Fitting a minibinder to a general stress protein

A protein surface that mixes oily side chains with charges poses a double problem: a binder must cover the nonpolar groups while leaving the polar ones with either a partner or access to water. The target here, a general stress protein containing an FMN-binding split barrel domain, offered such a surface across strands, loops and a helix. All structures and binding changes described here were computed, and none was measured in the lab.

Target sequence: MKKNDLVDKNAIERIQSILINTPTCMLISSLSKPNPSVCPMTVKTIDNDGALWFLSDKESEHYKNIEKDNDLLLTFTNNTDKQYLSIRGKGIHYESKGIIDKLLSQQDLKNNNLHTITILKVIINSAYYWDVNLKKSVTI

Starting binder, 83 residues: GADELADRLERVVDGNGDEKEGQREALDIIADLFFAVSNDRQVERIDRLQRRLMRKATDPEARAELQQYRREVRKMMEERRAQ

In silico complex, binder last:
């Protein structure tokens, strides 16, 4: 069994708990460059494998960056509950319309260019969360 | 879960109904499976079922769409192996 099979359910539940109230992150791409690219991205769902799924855009800077170097950093901030999450992961684009349609909401139809819409999946390599009340971190 | 979805997909692949309806249903199930799989065995099963479905497809548009889905399932296989 690989080490990834040791990810405990409590870690996944904590990530899910933060994302319910704070689904928008700053996604940082091109981590090896002096001026990494940063953009807001909103999680649409978490799959059964614990990967994060986003709607994205083929014409965006982050799409182009990820195609060159898919190493990513995501930061989520909930100042109300004093909870913070940092995720290091790898981004993968998916293009099939059927998968896109599973993620689209009515609001997304109004807010996105459907001709260039795509999917970004982020596989979590490691995560650190910080909760002021618990003073804990979790590595995945 | 993923095994139940894969069982449904297999019934569609083995079915004798209208090719267009069968393909549309199969692609819908495969899209759900992208979110439902949790191990390599399940992903490899999807790949095998897609290959069987591809062999049955006769319409060029149907084959192109299936080819796109197959590329993405294989991409998922490669990324899981890289971990």
């Amino acid at each position: 069994m690989k080490k990834n099979d040791l990810v405990d359910k409590n870690a996944i539940e904590r990530i899910q708990s933060i994302l319910i109230n704070t689904p928008t992150c700053m996604l940082i791409s091109s981590l090896s460059k002096p001026n990494p690219s940063v953009c807001p991205m909103t999680v649409k769902t978490i799959d059964n494998d614990g990967a994060l799924w986003f709607l994205s855009d083929k014409e965006s800077e982050h799409y182009k960056n990820i195609e060159k170097d898919n190493d990513l950093l995501l930061t989520f901030t909930n100042n109300t509950d004093k909870q913070y999450l940092s995720i290091r992961g790898k981004g993968i684009h998916y293009e099939s319309k059927g998968i896109i349609d599973k993620l689209l909401s009515q609001q997304d139809l109004k807010n996105n260019n459907l001709h260039t819409i795509t999917i970004l999946k982020v596989i979590i390599n490691s995560a650190y969360y910080w909760d002021v009340n618990l003073k804990k971190s979790v590595t995945i | 879960g993923a095994d139940e979805l894969a069982d449904r997909l297999e019934r569609v692949v083995d079915g004798n109904g209208d090719e267009k309806e069968g393909q549309r249903e199969a692609l819908d199930i495969i899209a759900d499976l992208f979110f439902a799989v949790s191990n390599d065995r399940q992903v490899e099963r999807i790949d095998r079922l897609q290959r069987r479905l591809m062999r049955k497809a006769t319409d060029p548009e149907a084959r192109a769409e299936l080819q796109q889905y197959r590329r993405e399932v294989r991409k998922m296989m490669e990324e899981r192996r890289a971990q």

The binder met the target mainly with its second and fourth helices. On helix 2, Phe34 and Phe35 lay against the target's Trp53 and Ile99, while Asp28 and Asp32 paired with its Lys102. Helix 4 ran along the target from Ile92 to Gly98. Each design made one swap in the binder and was compared with the baseline, the best design up to that point.

The A31L variant, modelled in complex with the target, was seemingly a weaker binder. On helix 2, Ala31 had rested against the target's Ile99 and Lys102, and leucine reached Gly98 as well. However, the binder's Asp28 lost its salt bridge to Lys102, and its Phe34 left Trp53. The extra bulk probably disturbed an already close fit.

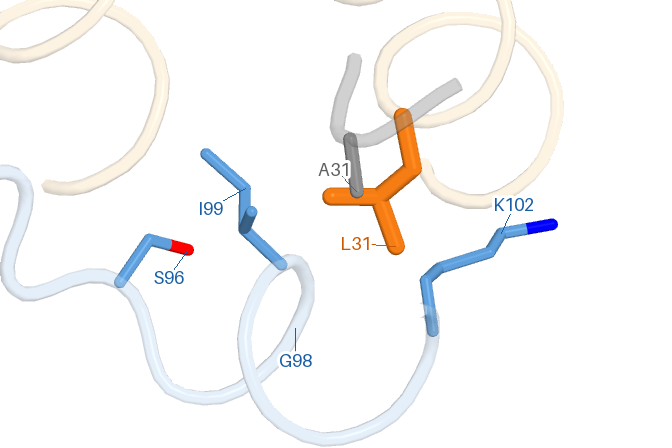
A31L beside target residues Gly98, Ile99 and Lys102, with the old side chain gray, the new one orange and the target's residues blue. Here and below, any dashes link polar atoms that lie close in one sampled model; the description keeps to bonds found in a majority of the models.

S38L was predicted to be a large impairment. Ser38, in the loop after helix 2, had only grazed the target's Asn48 and Asp49, and leucine found no lasting partner. The backbone hydrogen bond between the binder's Phe35 and Asn48 disappeared, suggesting that a bulky, oily group suited this polar turn poorly.

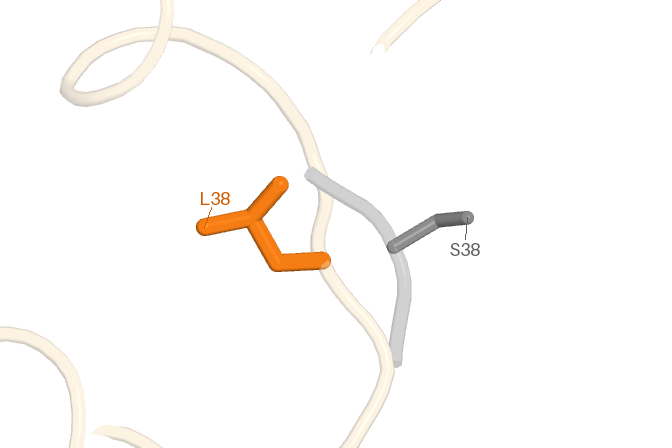
S38L, with the old binder laid onto the new pose and no target residue near enough to draw.

The Q83E swap seemed to do nothing to predicted binding. The terminal Gln83 had touched the target's Ile123 and glutamate did not, so that contact appeared dispensable.

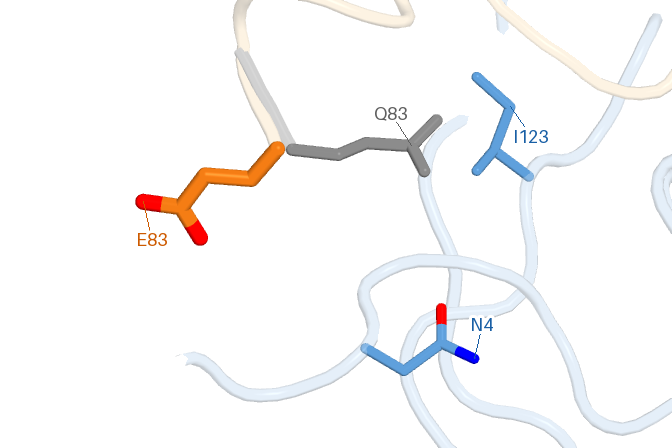
Q83E with target residues Asn4 and Ile123.

Predicted binding with E72K worsened sharply. Glu72, on helix 4, had lain against the target's Tyr94 and Ser96 and hydrogen bonded to the backbone of Glu95 and Ser96. With lysine, the complex could not be placed reliably. A carboxylate can accept hydrogen bonds from backbone NH groups whereas lysine's amine cannot, which may explain the loss.

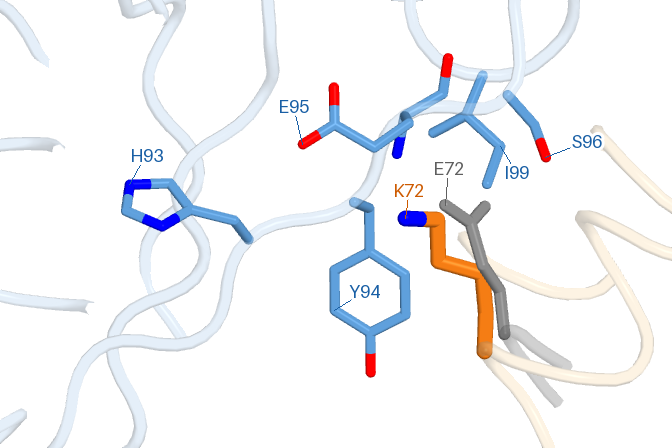
E72K, laid onto the earlier design's pose, with target residues His93 to Ser96 and Ile99.

Computed affinity decreased following M76E. Met76, on helix 4, had only brushed the target's Tyr94 and Lys121. Glutamate hydrogen bonded to the first and formed a salt bridge with the second, but the binder's Phe35 lost touch with Thr45 and Asp47. The new bonds may not have repaid that loss and the cost of taking a charge out of water.

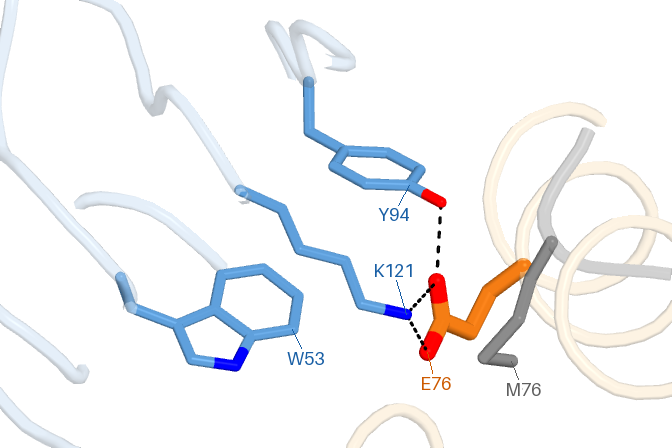
M76E with target residues Trp53, Tyr94 and Lys121.

The Y69L variant was seemingly a stronger binder in the model, and it became the baseline. Tyr69, on helix 4, had touched the target's Ser96 and hydrogen bonded to the backbone of Gly98. Leucine gave up that bond, kept Ser96 and reached Ile99. A compact nonpolar side chain plausibly fitted better beside the isoleucine.

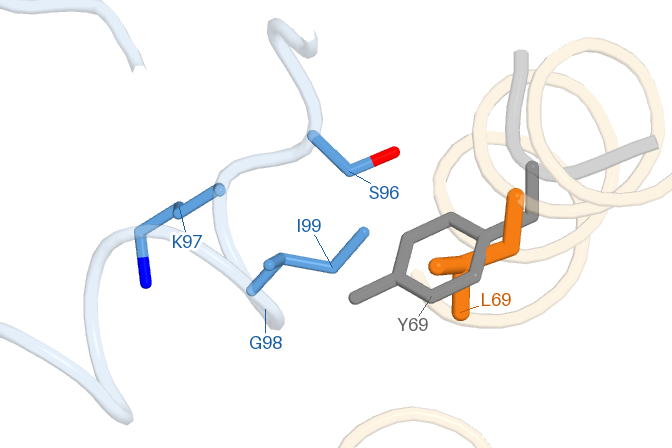
Y69L with target residues Ser96 to Ile99.

E72D was a probable improvement in computed binding and was carried forward with Y69L. Aspartate kept the glutamate's hydrogen bonds to the backbone of the target's Glu95 and Ser96, and made a further bond to Ser96 that the baseline lacked. The binder's Met76 also settled against Tyr94, although its Leu69 slipped off Ile99. The shorter, less flexible side chain may have held the same charge more precisely against the loop.

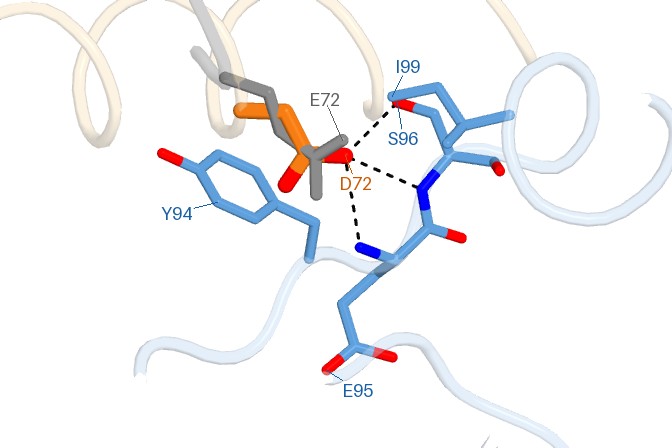
E72D with target residues Tyr94, Glu95, Ser96 and Ile99.

The K75M swap seemed to hurt predicted binding. From helix 4, Lys75 had lain along the target's Ile92 and Tyr94 and hydrogen bonded to the backbone of His93. Methionine retained only Tyr94. It offered a similar nonpolar stem, but had no amine to donate to a backbone carbonyl, which was the likely shortcoming.

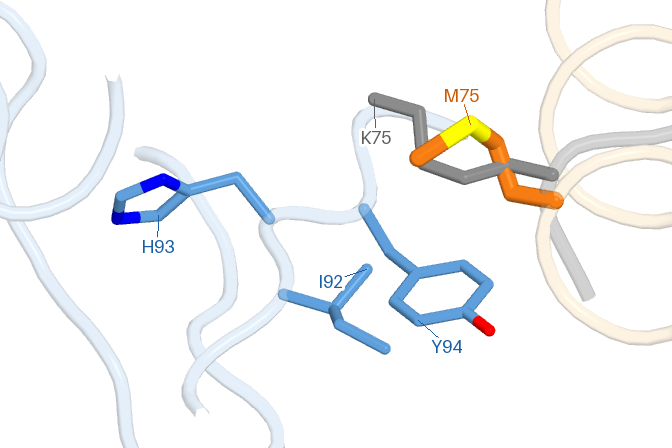
K75M with target residues Ile92, His93 and Tyr94.

Modelled binding with D40L held. Neither aspartate nor leucine at this position on helix 3 made lasting contact with the target, consistent with the lack of effect.

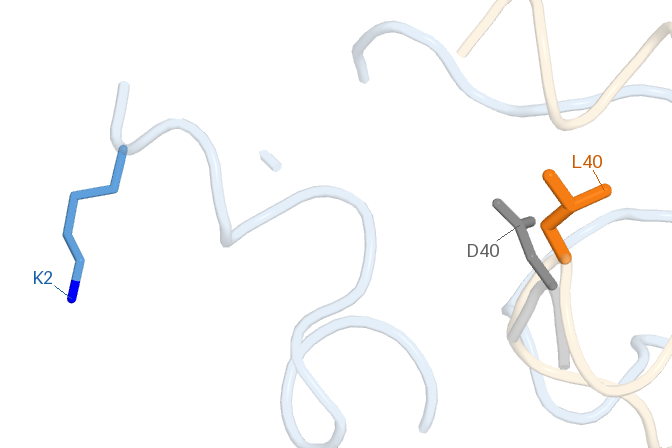
D40L with target residue Lys2.

Predicted affinity increased following V73L, which joined Y69L and E72D in the baseline. Neither residue at this helix 4 position touched the target steadily, so direct contact did not explain the gain. Nearby, the binder's Gln68 and Leu69 gained backbone hydrogen bonds to the target's Ser96, though some packing was lost elsewhere. Leucine favors helices more than valine does and may have improved how helix 4 sat.

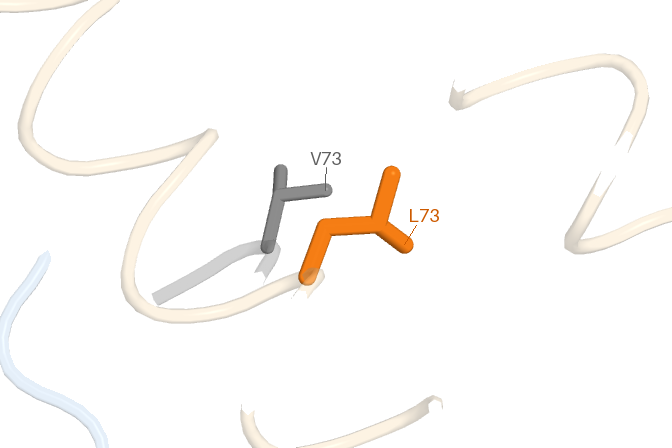
V73L, with no target residue near enough to draw.

The modelled Q68H variant was seemingly no different as a binder. On helix 4, histidine kept glutamine's packing and main-chain hydrogen bond with the target's Ser96, but dropped its bond to the backbone of Lys97.

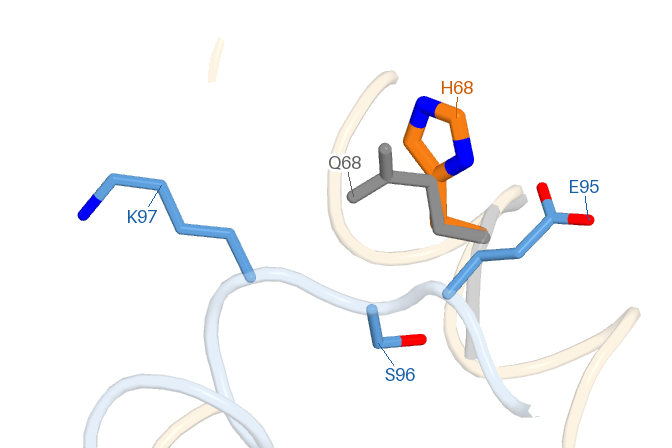
Q68H with target residues Glu95, Ser96 and Lys97.

Q68A was a probable wash for computed binding. Alanine likewise kept the target's Ser96 and lost Lys97. Together, the two swaps suggested that this position worked mostly through its main chain.

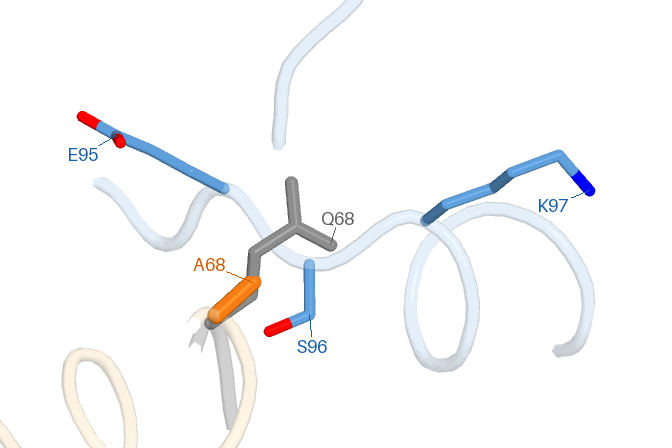
Q68A with target residues Glu95, Ser96 and Lys97.

The R80S swap seemed to hurt binding in the prediction. Arg80, near the end of helix 4, had formed a salt bridge with the target's Asp49. Serine, short and neutral, made no steady contact, and the missing charge pair was the simplest explanation.

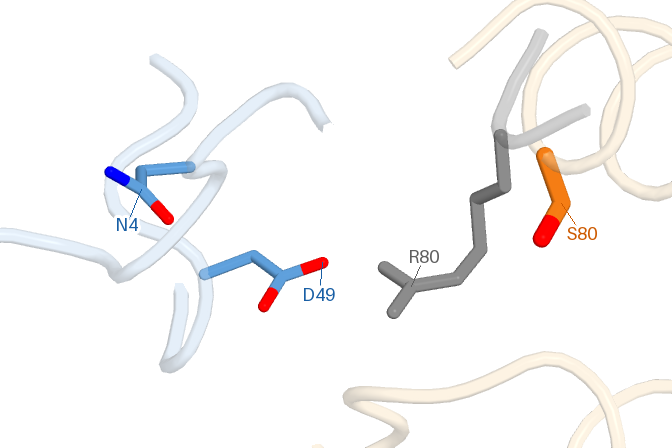
R80S with target residues Asn4 and Asp49.

Expected binding with S38M worsened greatly. In this baseline Ser38 rested on the target's Asn48, a contact that methionine lost. As with leucine, the backbone hydrogen bond from the binder's Phe35 to Asn48 vanished too. Even a flexible nonpolar side chain was apparently too large or too oily for this loop.

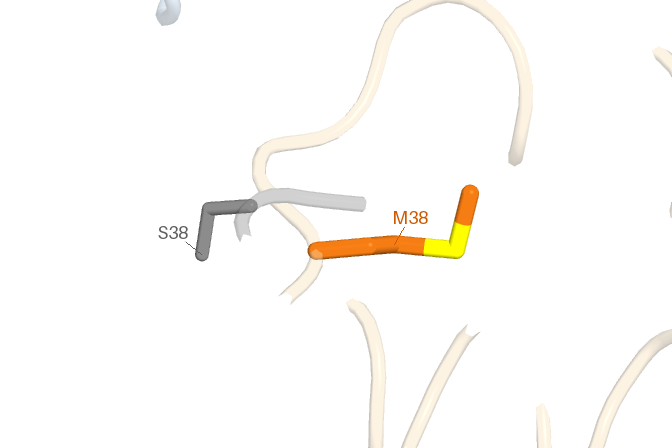
S38M, with the old binder laid onto the new pose and no target residue near enough to draw.

Computed affinity was maintained following F35L. Phe35 had spanned the target's Thr45, Asp47, Trp53, Ile99, Lys102 and Leu103. Leucine kept Thr45, Asp47, Trp53 and the backbone bond to Asn48, but no longer reached the target's helix. The strand contacts and backbone bond may have been sufficient. Phenylalanine stayed in the baseline.

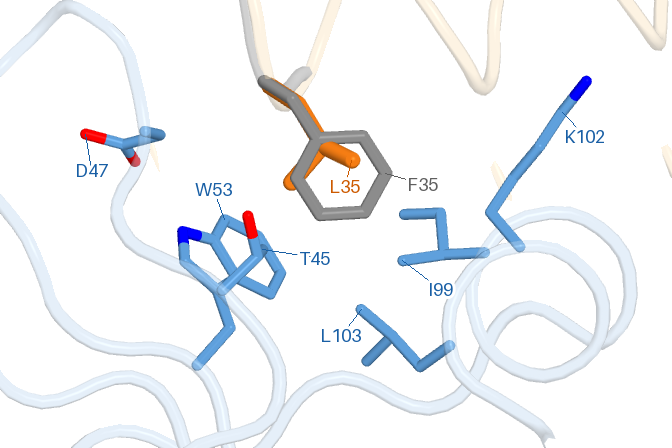
F35L with target residues Thr45, Asp47, Trp53, Ile99, Lys102 and Leu103.

The E79Q variant, modelled with the target, seemingly bound no differently. Glu79, on helix 4, had a salt bridge to the target's Lys121 and a hydrogen bond to Tyr94. Glutamine lost both while still lying against Ile92 and Ile123. Those polar bonds perhaps gained little over bonds to water.

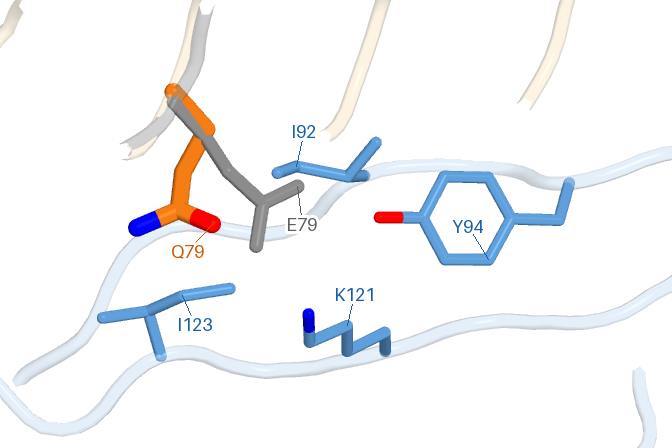
E79Q with target residues Ile92, Tyr94, Lys121 and Ile123.

The best design overall carried Y69L, E72D and V73L, all on helix 4. It was predicted to bind far better than the start, with a confidently modelled interface in which Leu69 again touched the target's Ile99.

Final binder: GADELADRLERVVDGNGDEKEGQREALDIIADLFFAVSNDRQVERIDRLQRRLMRKATDPEARAELQQLRRDLRKMMEERRAQ

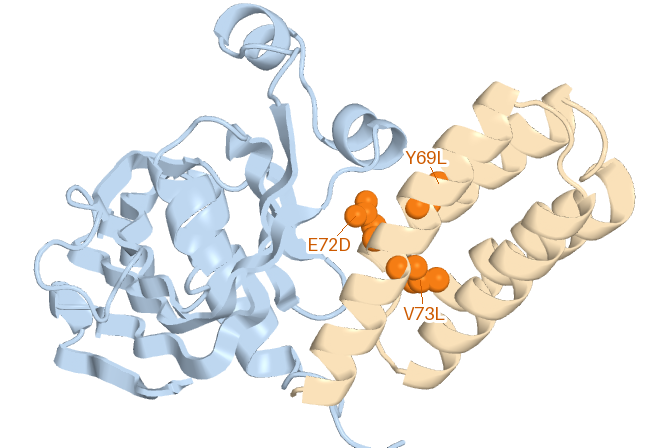
The whole final complex, with the target pale blue, the binder pale orange and the side chains that differ from the start as orange spheres.

The predictions favored a binder that covered the target's Trp53 and Ile99 with nonpolar groups and satisfied its backbone from His93 to Ser96. On helix 4, that meant leucine at 69, an acid at 72 (aspartate over glutamate), lysine at 75 and arginine at 80 facing the target's Asp49, with leucine at 73 helping indirectly. Helix 2 supplied Phe34, either phenylalanine or leucine at 35, and acids at 28 and 32 facing the target's Lys102, although positions 28, 32 and 34 were never varied. Binder positions 40, 68, 79 and 83 tolerated the swaps tried.

The predictions disfavored extra bulk at 31, a positive charge at 72, an acid at 76, and removing the basic side chains at 75 or 80. They also argued strongly against large nonpolar residues at 38, where a small serine appeared to leave the binder's backbone free to pair with the target's Asn48.